Designing a nanobody against a bacterial DUF1330 domain-containing protein

The target is a bacterial DUF1330 domain-containing protein: MSAYLIVEFTVKDPETYRERYAPIAGQTAKQHAGEVIAGNREFLHGDGSLTSGALVRFTDRETALRWYNSPEFQQLIDVRGVAMDARFSLLDGLPMRADDVRQPV

The starting nanobody, numbered sequentially like the target, is: EVQLVESGGGLVQPGGSLRLSCAASGYTFSRVEMGWYRQAPGKGREFVAAIGSYGDTHYADSVKGRFTISRDNSKNTVYLQMNSLRAEDTAVYYCAAWRGLFSDDFYWGQGTQVTVSS

Co-folded model of the target and the binder:
């Protein structure tokens, strides 16, 4: 089942974001089959202060976590903190039926 | 091509107010986010305020309660209302616009000078 990364963010340092973070981070996600499939988020309710949101789809949860924990993405942590305020969370896609995950190998 | 033009800068006394405008042309604003940034002499460019496509706002701590960012999508314009101005607010103020996560679709204005002085 697909996995979905929710990214909420506000760009604090546009030069760092544009030149040192966004294209590099995007390439690392693409190398792990990550695809931005939604954006232009409207915040409807709750306690939040970030202005932007995007949804990234990965093949599965394991692939998304392999990307997130990869050396090439983790090397960007300090640059990311300068470029933006951000919150990352990961959701499993919902199963349609069938319990393939629990089957023995 | 996207073009951003700031206006409304000037000389003002401490405690005064200014309203900056950033007019966009050449590109649809329905899906862009915008922000104001400033650069004082000899310093790096710093974040002031940002506004999302649907009006959610975020402010630097140094300007909270004094500055208000807003947008009018019918005029493709973003505003920065600056009240209770202080000498440390003296800077060139830049408007910026961007869209999408991981995108290089990013535009700067030319800047407008704000000087707070007696």
């Amino acid at each position: 089942m697909s996995a979905y990364l929710i990214v909420e963010f506000t760009v604090k340092d546009p030069e760092t974001y544009r030149e040192r973070y966004a294209p590099i981070a995007g390439q690392t996600a693409k190398q792990h089959a990550g695809e931005v499939i939604a954006g232009n988020r409207e915040f409807l309710h709750g306690d939040g202060s970030l202005t932007s949101g995007a949804l990234v789809r990965f093949t599965d949860r394991e692939t998304a976590l392999r990307w997130y924990n990869s050396p090439e993405f983790q090397q960007l942590i300090d640059v990311r903190g300068v470029a933006m305020d951000a919150r990352f969370s990961l959701l499993d896609g919902l199963p349609m039926r069938a319990d393939d995950v629990r089957q023995p190998v | 091509e996207v073009q951003l033009v700031e206006s409304g800068g000037g000389l003002v006394q401490p405690g005064g107010s200014l309203r900056l405008s950033c007019a966009a042309s050449g590109y649809t604003f329905s899906r862009v986010e915008m922000g104001w940034y400033r650069q004082a002499p000899g310093k790096g460019r710093e974040f002031v305020a940002a506004i999302g496509s649907y009006g959610d706002t975020h402010y630097a701590d140094s300007v909270k309660g004094r500055f208000t960012i807003s947008r009018d999508n019918s005029k493709n314009t973003v505003y920065l209302q600056m009240n209770s101005l202080r000498a440390e607010d003296t800077a060139v103020y830049y408007c910026a616009a961007w869209r999408g996560l991981f995108s290089d679709d990013f535009y700067w204005g030319q800047g407008t000078q704000v000087t707070v002085s007696s």

Every structure and every outcome described here is a computational prediction, not a measurement.

The first mutant combines T57→G in CDR2 with L101→K in CDR3, and it ranks lower than the starting design. No reliable pose emerges, so only the old contacts can guide us. The binder's T57 merely grazes the target, but its L101 rests against target V7, F9 and A54. Burying a charged lysine among those hydrophobic residues is the likelier cost. The start remains the working design.

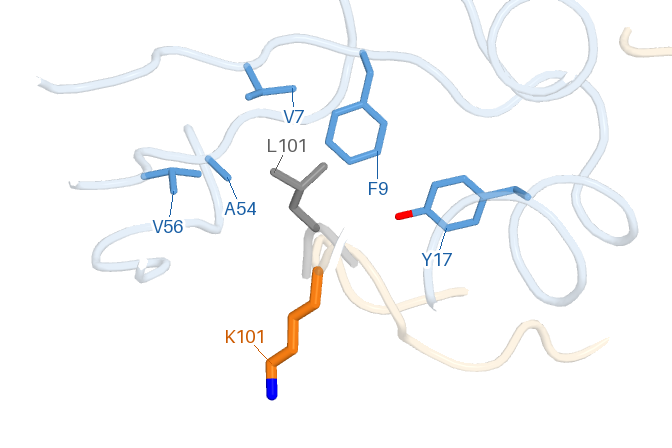
L101→K near target V7, F9 and A54, with the old side chain gray, the new one orange and target residues blue. The close-ups each come from a single predicted structure, whose polar contacts are dashed; the text follows the consensus of the predictions, so the two can differ.

Next come G52→L and Y54→D in CDR2, with F102→R in CDR3. The calculation strongly disfavors this mutant and cannot place it with confidence. In the working design, binder Y54 lies along target N40, R41 and E42, while F102 covers target A25, G26, A29 and V36. Trading both rings for charges probably sacrifices those contacts, and leucine may not fit where glycine skims target T51.

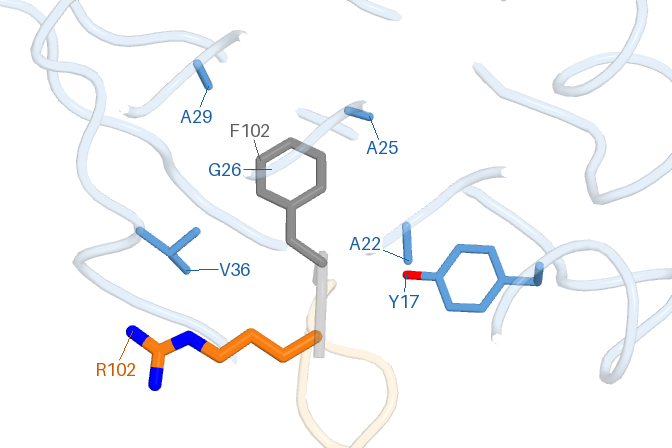
F102→R with target A25, G26, A29 and V36.

Pairing E33→L in CDR1 with F102→Y is predicted to weaken binding greatly, again without a dependable pose. The binder's E33 hydrogen-bonds to target S52, which leucine's side chain cannot do, and tyrosine brings a hydroxyl to a nonpolar patch. Either could be responsible.

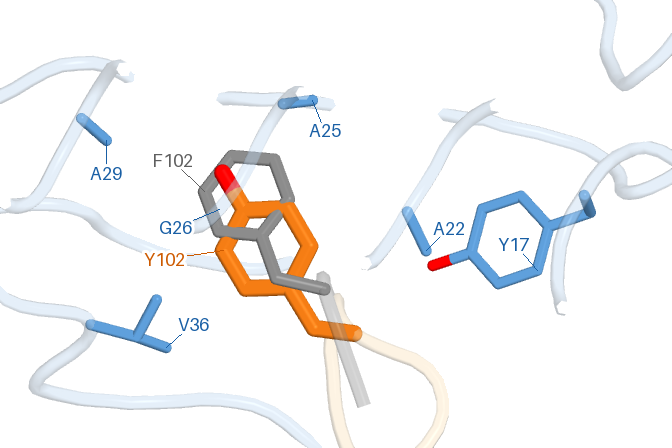
F102→Y with target A25, G26, A29 and V36.

With F102→Y and F106→I, both in CDR3, the modelled interaction gets stronger. Binder I106 keeps the phenylalanine's contacts with target P14 and R18 and adds E15, while E33 switches its hydrogen bond from target S52 to T51. Yet Y102 has no lasting contact with the target, so the contacts explain the gain poorly. Since tyrosine can be tolerated here, E33→L becomes the stronger suspect in the previous mutant. This is the new working design.

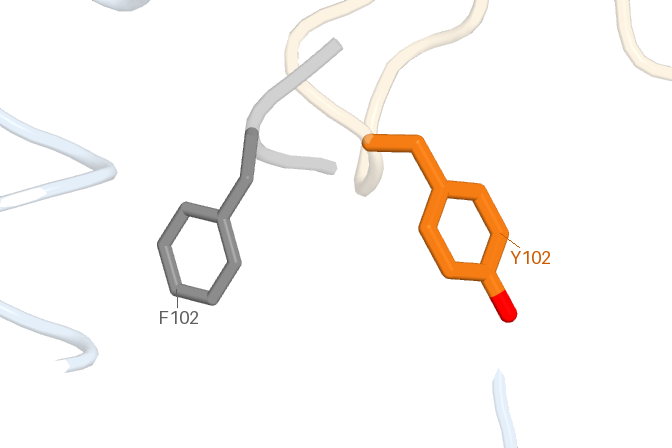
F102→Y, with the old binder laid onto the new pose and no target residue near enough to draw.

The following mutant carries D56→N in CDR2 and W98→H, Y102→F and D104→A in CDR3. It outperforms the working design in silico. The restored F102 again covers target A25, G26, A29 and V36. Binder N56 gives up the aspartate's salt bridge to target R41 but hydrogen-bonds to the backbone of G48 and L50, helped plausibly by an amide's ability to donate as well as accept. Binder H98 still touches target V11, and A104 stays at the margin. No single change can claim the gain, and all four are carried forward.

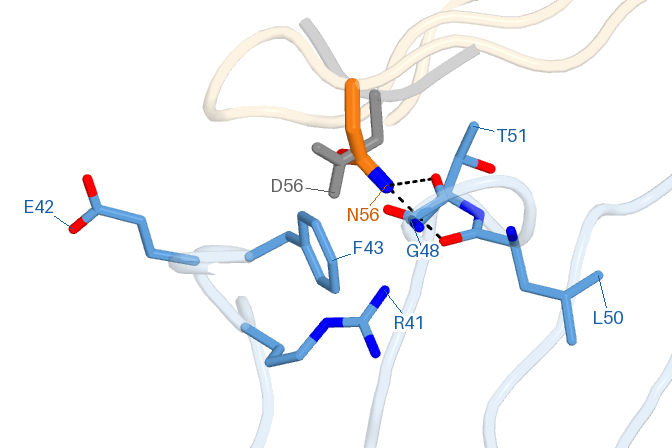
D56→N among target R41, F43, G48, L50 and T51.

Y54→W together with L101→V ranks far lower. Binder W54 gains a hydrogen bond to the backbone of target N40 but loses R41, and nearby N56 loses target F43. Binder V101 still reaches target V7, F9 and A54 and adds V36, though its backbone no longer bonds to Y17. So much contact survives that the size of the drop is hard to explain. Shape may matter at these sites as well as chemical class.

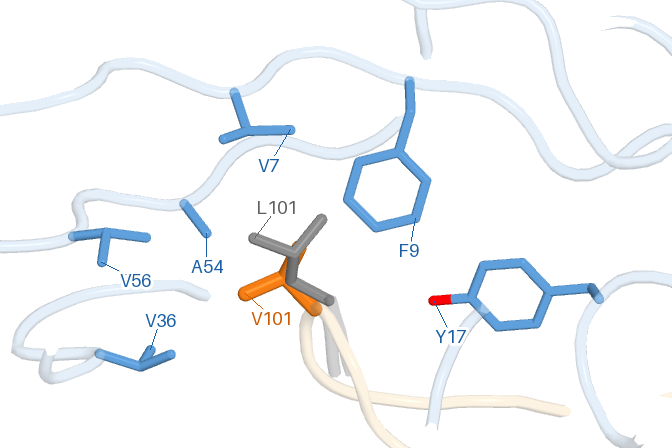
L101→V with target V7, F9, Y17, V36 and A54.

The CDR2 pair Y54→A and N56→R is also heavily disfavored by the calculation. Of the tyrosine's partners, alanine keeps only target E42, and binder S53 loses its hydrogen bond to target N40. Binder R56 spreads over target F43, G48, S49 and T51 and bonds to the backbone of G46 and G48, which apparently does not make up for the losses around N40.

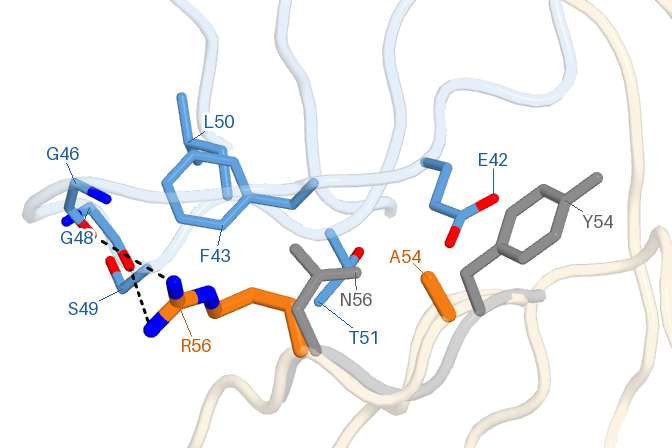
N56→R and Y54→A with target E42, F43, G46, G48, S49 and T51.

When E33→L, Y54→N, F102→L and I106→Y are made together, the modelled interaction gets much weaker, and the binder finds no trustworthy pose. The mutant removes the carboxylate that bonds to target T51 and S52, takes away the rings at binder positions 54 and 102, and puts a bulkier residue beside target P14 and R18. These costs cannot be separated.

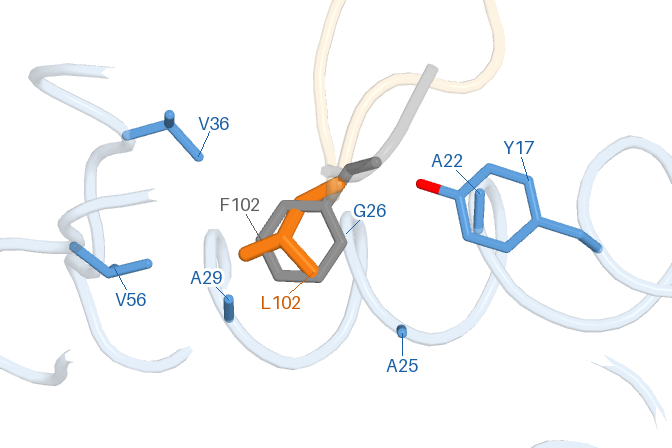
F102→L with target A25, G26, A29 and V36.

R31→G in CDR1 with N56→S leaves the ranking about where it was. Binder G31 replaces the arginine's contact with target N40 by a backbone hydrogen bond. Binder S56 bonds to the backbone of target T51 in place of G48 and L50. Both positions seem able to trade one modest interaction for another. The working design is kept.

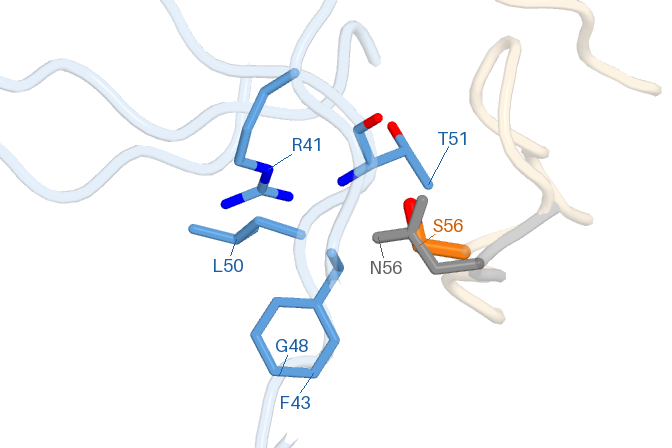
N56→S with target F43, G48, L50 and T51.

A mutant with F29→L in CDR1, H58→R in CDR2 and S103→T in CDR3 is predicted to strengthen binding. Where histidine hydrogen-bonds to target D85, arginine forms a salt bridge, while retaining contact with target T10 and the backbone of S49. Binder position 29 stays off the interface, and 103 only brushes target Y17 and A22. The charge pair is the most plausible source of the gain, although it is not tested alone. All three changes enter the working design.

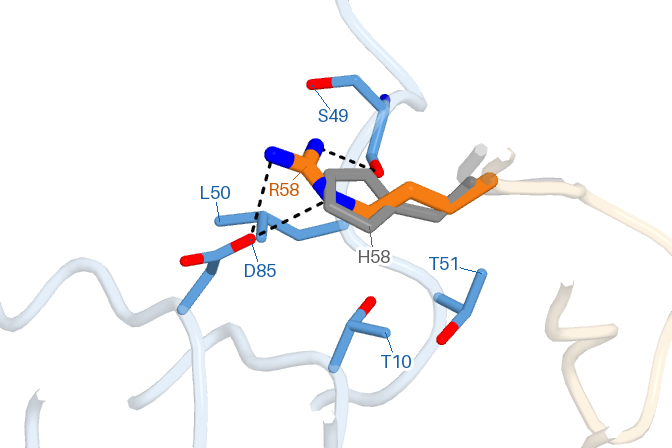
H58→R with target T10, S49 and D85.

G52→H with R58→E underperforms badly in silico. Binder E58 loses the salt bridge and only grazes target T10 and T51, as one might expect of an acid placed near target D85. Binder H52 presses on target T51, while N56 loses its contact with that residue and its bond to G48. Charge repulsion and crowding may both contribute.

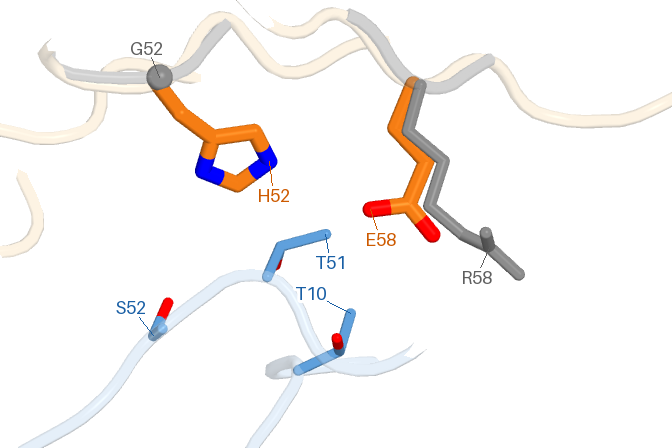
R58→E and G52→H with target T10, T51 and S52, the old binder laid onto the new pose.

The CDR2 changes I51→V, G52→F and R58→Y rank far lower too, and their pose is uncertain. Tyrosine cannot form the salt bridge to target D85, and phenylalanine needs room beside target T51. Leucine, histidine and phenylalanine at binder position 52 have now all accompanied large drops, suggesting a tight space, though each comes with other changes.

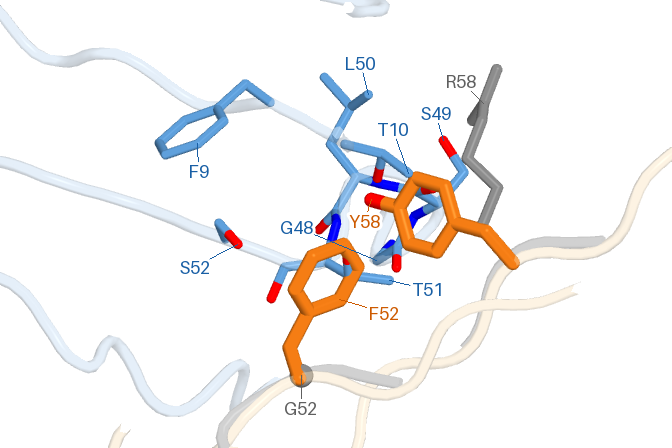
R58→Y and G52→F near target T10, T51 and S52, the mutant laid onto the earlier design's pose.

For I51→L, S53→D and Y54→R, the prediction is much weaker binding. Binder R54 forms a salt bridge with target E42 and touches F43, but leaves N40 and R41. Binder D53 loses the serine's hydrogen bond to target N40, and L51 remains marginal. A new charge pair, then, does not guarantee a gain. The hold around target N40 may be worth more.

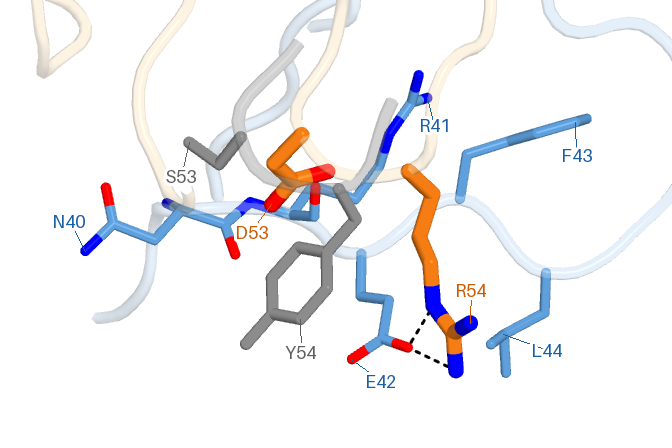
Y54→R and S53→D with target N40, R41, E42 and F43.

V32→A and M34→V, both in CDR1, are favored by the calculation. Neither new residue makes lasting contact with the target. Between them, however, binder E33 gains hydrogen bonds to the backbone of target V11 and S52, and framework R45 settles against target E15, while R58 and F102 shed some contacts. The smaller neighbors may let E33 sit better, an indirect effect. This mutant becomes the working design.

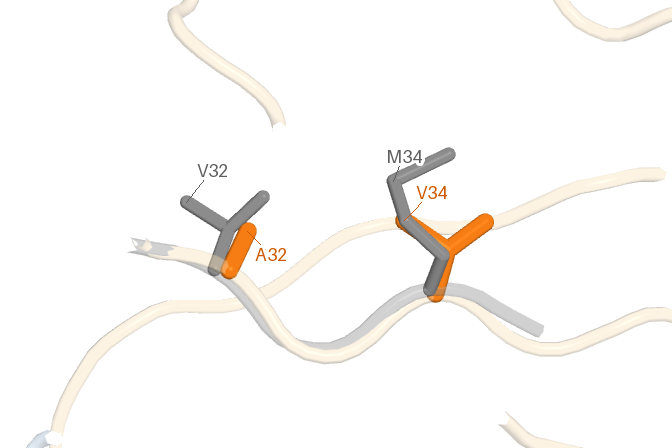
V32→A and M34→V, with no target residue close enough to draw.

Combining E33→Y, S53→R, G100→P and F102→S across the three CDRs makes the modelled interaction far weaker. Binder Y33 keeps the bond to the backbone of target V11 but loses T51 and S52, and R53 touches target N40 without bonding to it. Binder S102 leaves the patch of target A25, G26, A29 and W67 that the ring covered. The added contacts of P100 with target F9, V11 and Y17 seem unable to offset all this.

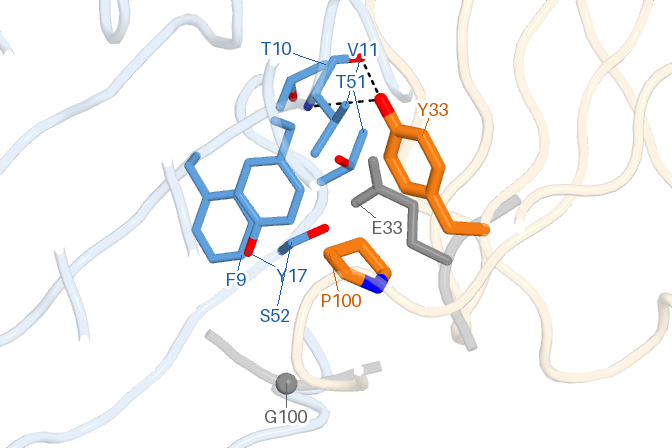
E33→Y and G100→P with target F9, V11, Y17, T51 and S52.

With R31→L and E33→N in CDR1, predicted binding is essentially unchanged. Binder position 31 only brushes target N40 either way. Binder N33 loses the glutamate's bonds to the target backbone but keeps those to the T51 and S52 side chains. This suggests that hydrogen bonding matters more here than negative charge. The working design stands.

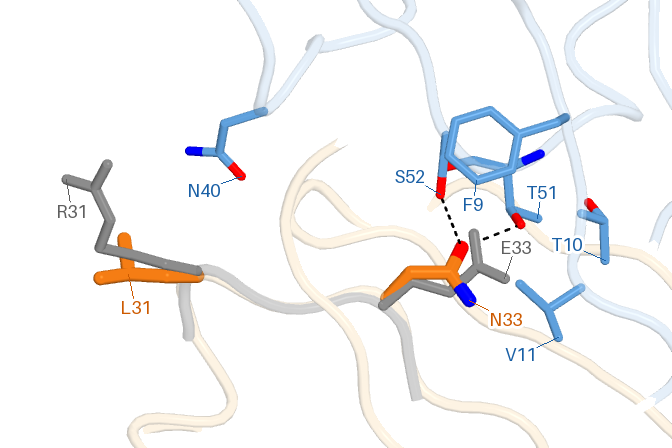
E33→N and R31→L with target V11, N40, T51 and S52.

E33→T, T57→S, R58→F and L101→Q together rank far below the working design. Binder T33 still bonds to target T51 and S52, and position 57 has little contact to lose. But F58 abandons target T10 and D85 for the G48 to T51 stretch, and polar Q101 sits against target V7 and F9 without reaching A54. Binder R45 also loses its salt bridge to target E15. Lost charge pairs and a polar group at a hydrophobic site are the likely costs.

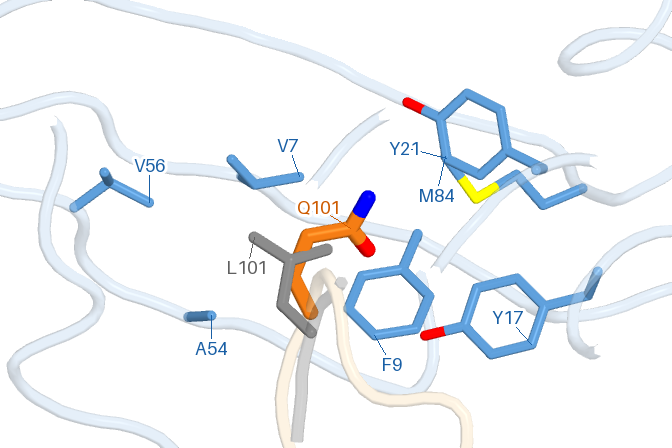
L101→Q with target V7, F9 and A54.

The best design overall is the one reached with V32→A and M34→V. It ranks far higher than the start and has a confidently predicted interface: EVQLVESGGGLVQPGGSLRLSCAASGYTLSRAEVGWYRQAPGKGREFVAAIGSYGNTRYADSVKGRFTISRDNSKNTVYLQMNSLRAEDTAVYYCAAHRGLFTADIYWGQGTQVTVSS

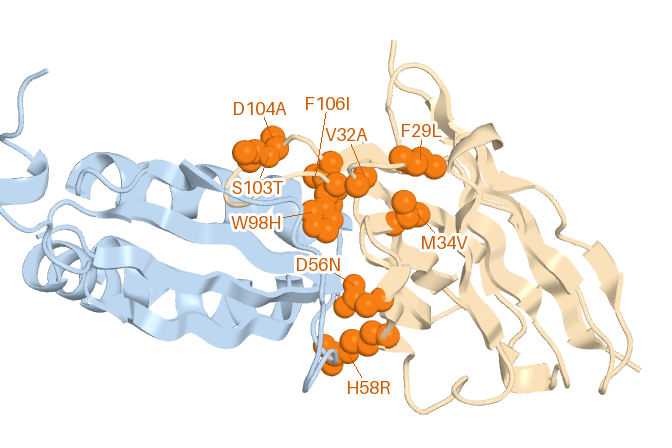
The whole final complex, with the target pale blue, the binder pale orange and side chains that differ from the start as orange spheres.

For this target, the predictions favor hydrophobic contacts from CDR3: leucine at binder position 101 against target V7, F9 and A54, phenylalanine at 102 over A25, G26 and A29, and isoleucine at 106 beside P14 and R18. On the polar side, they favor a hydrogen-bonding glutamate or asparagine at 33 for target T51 and S52, serine at 53 and tyrosine at 54 along N40 to E42, a small polar residue at 56, and arginine at 58 opposite D85. The framework supports these, with binder Y37, R45, F47 and W108 meeting the target between T10 and R18. Small residues at 32 and 34 appear to help indirectly, and position 31 is tolerant.

The predictions argue against bulk at binder position 52, leucine or tyrosine at 33, replacing Y54, acidic or aromatic substitutes for R58, and charged or strongly polar side chains at 101 and 102. Because every mutant combines changes, these preferences are inferred from recurring patterns.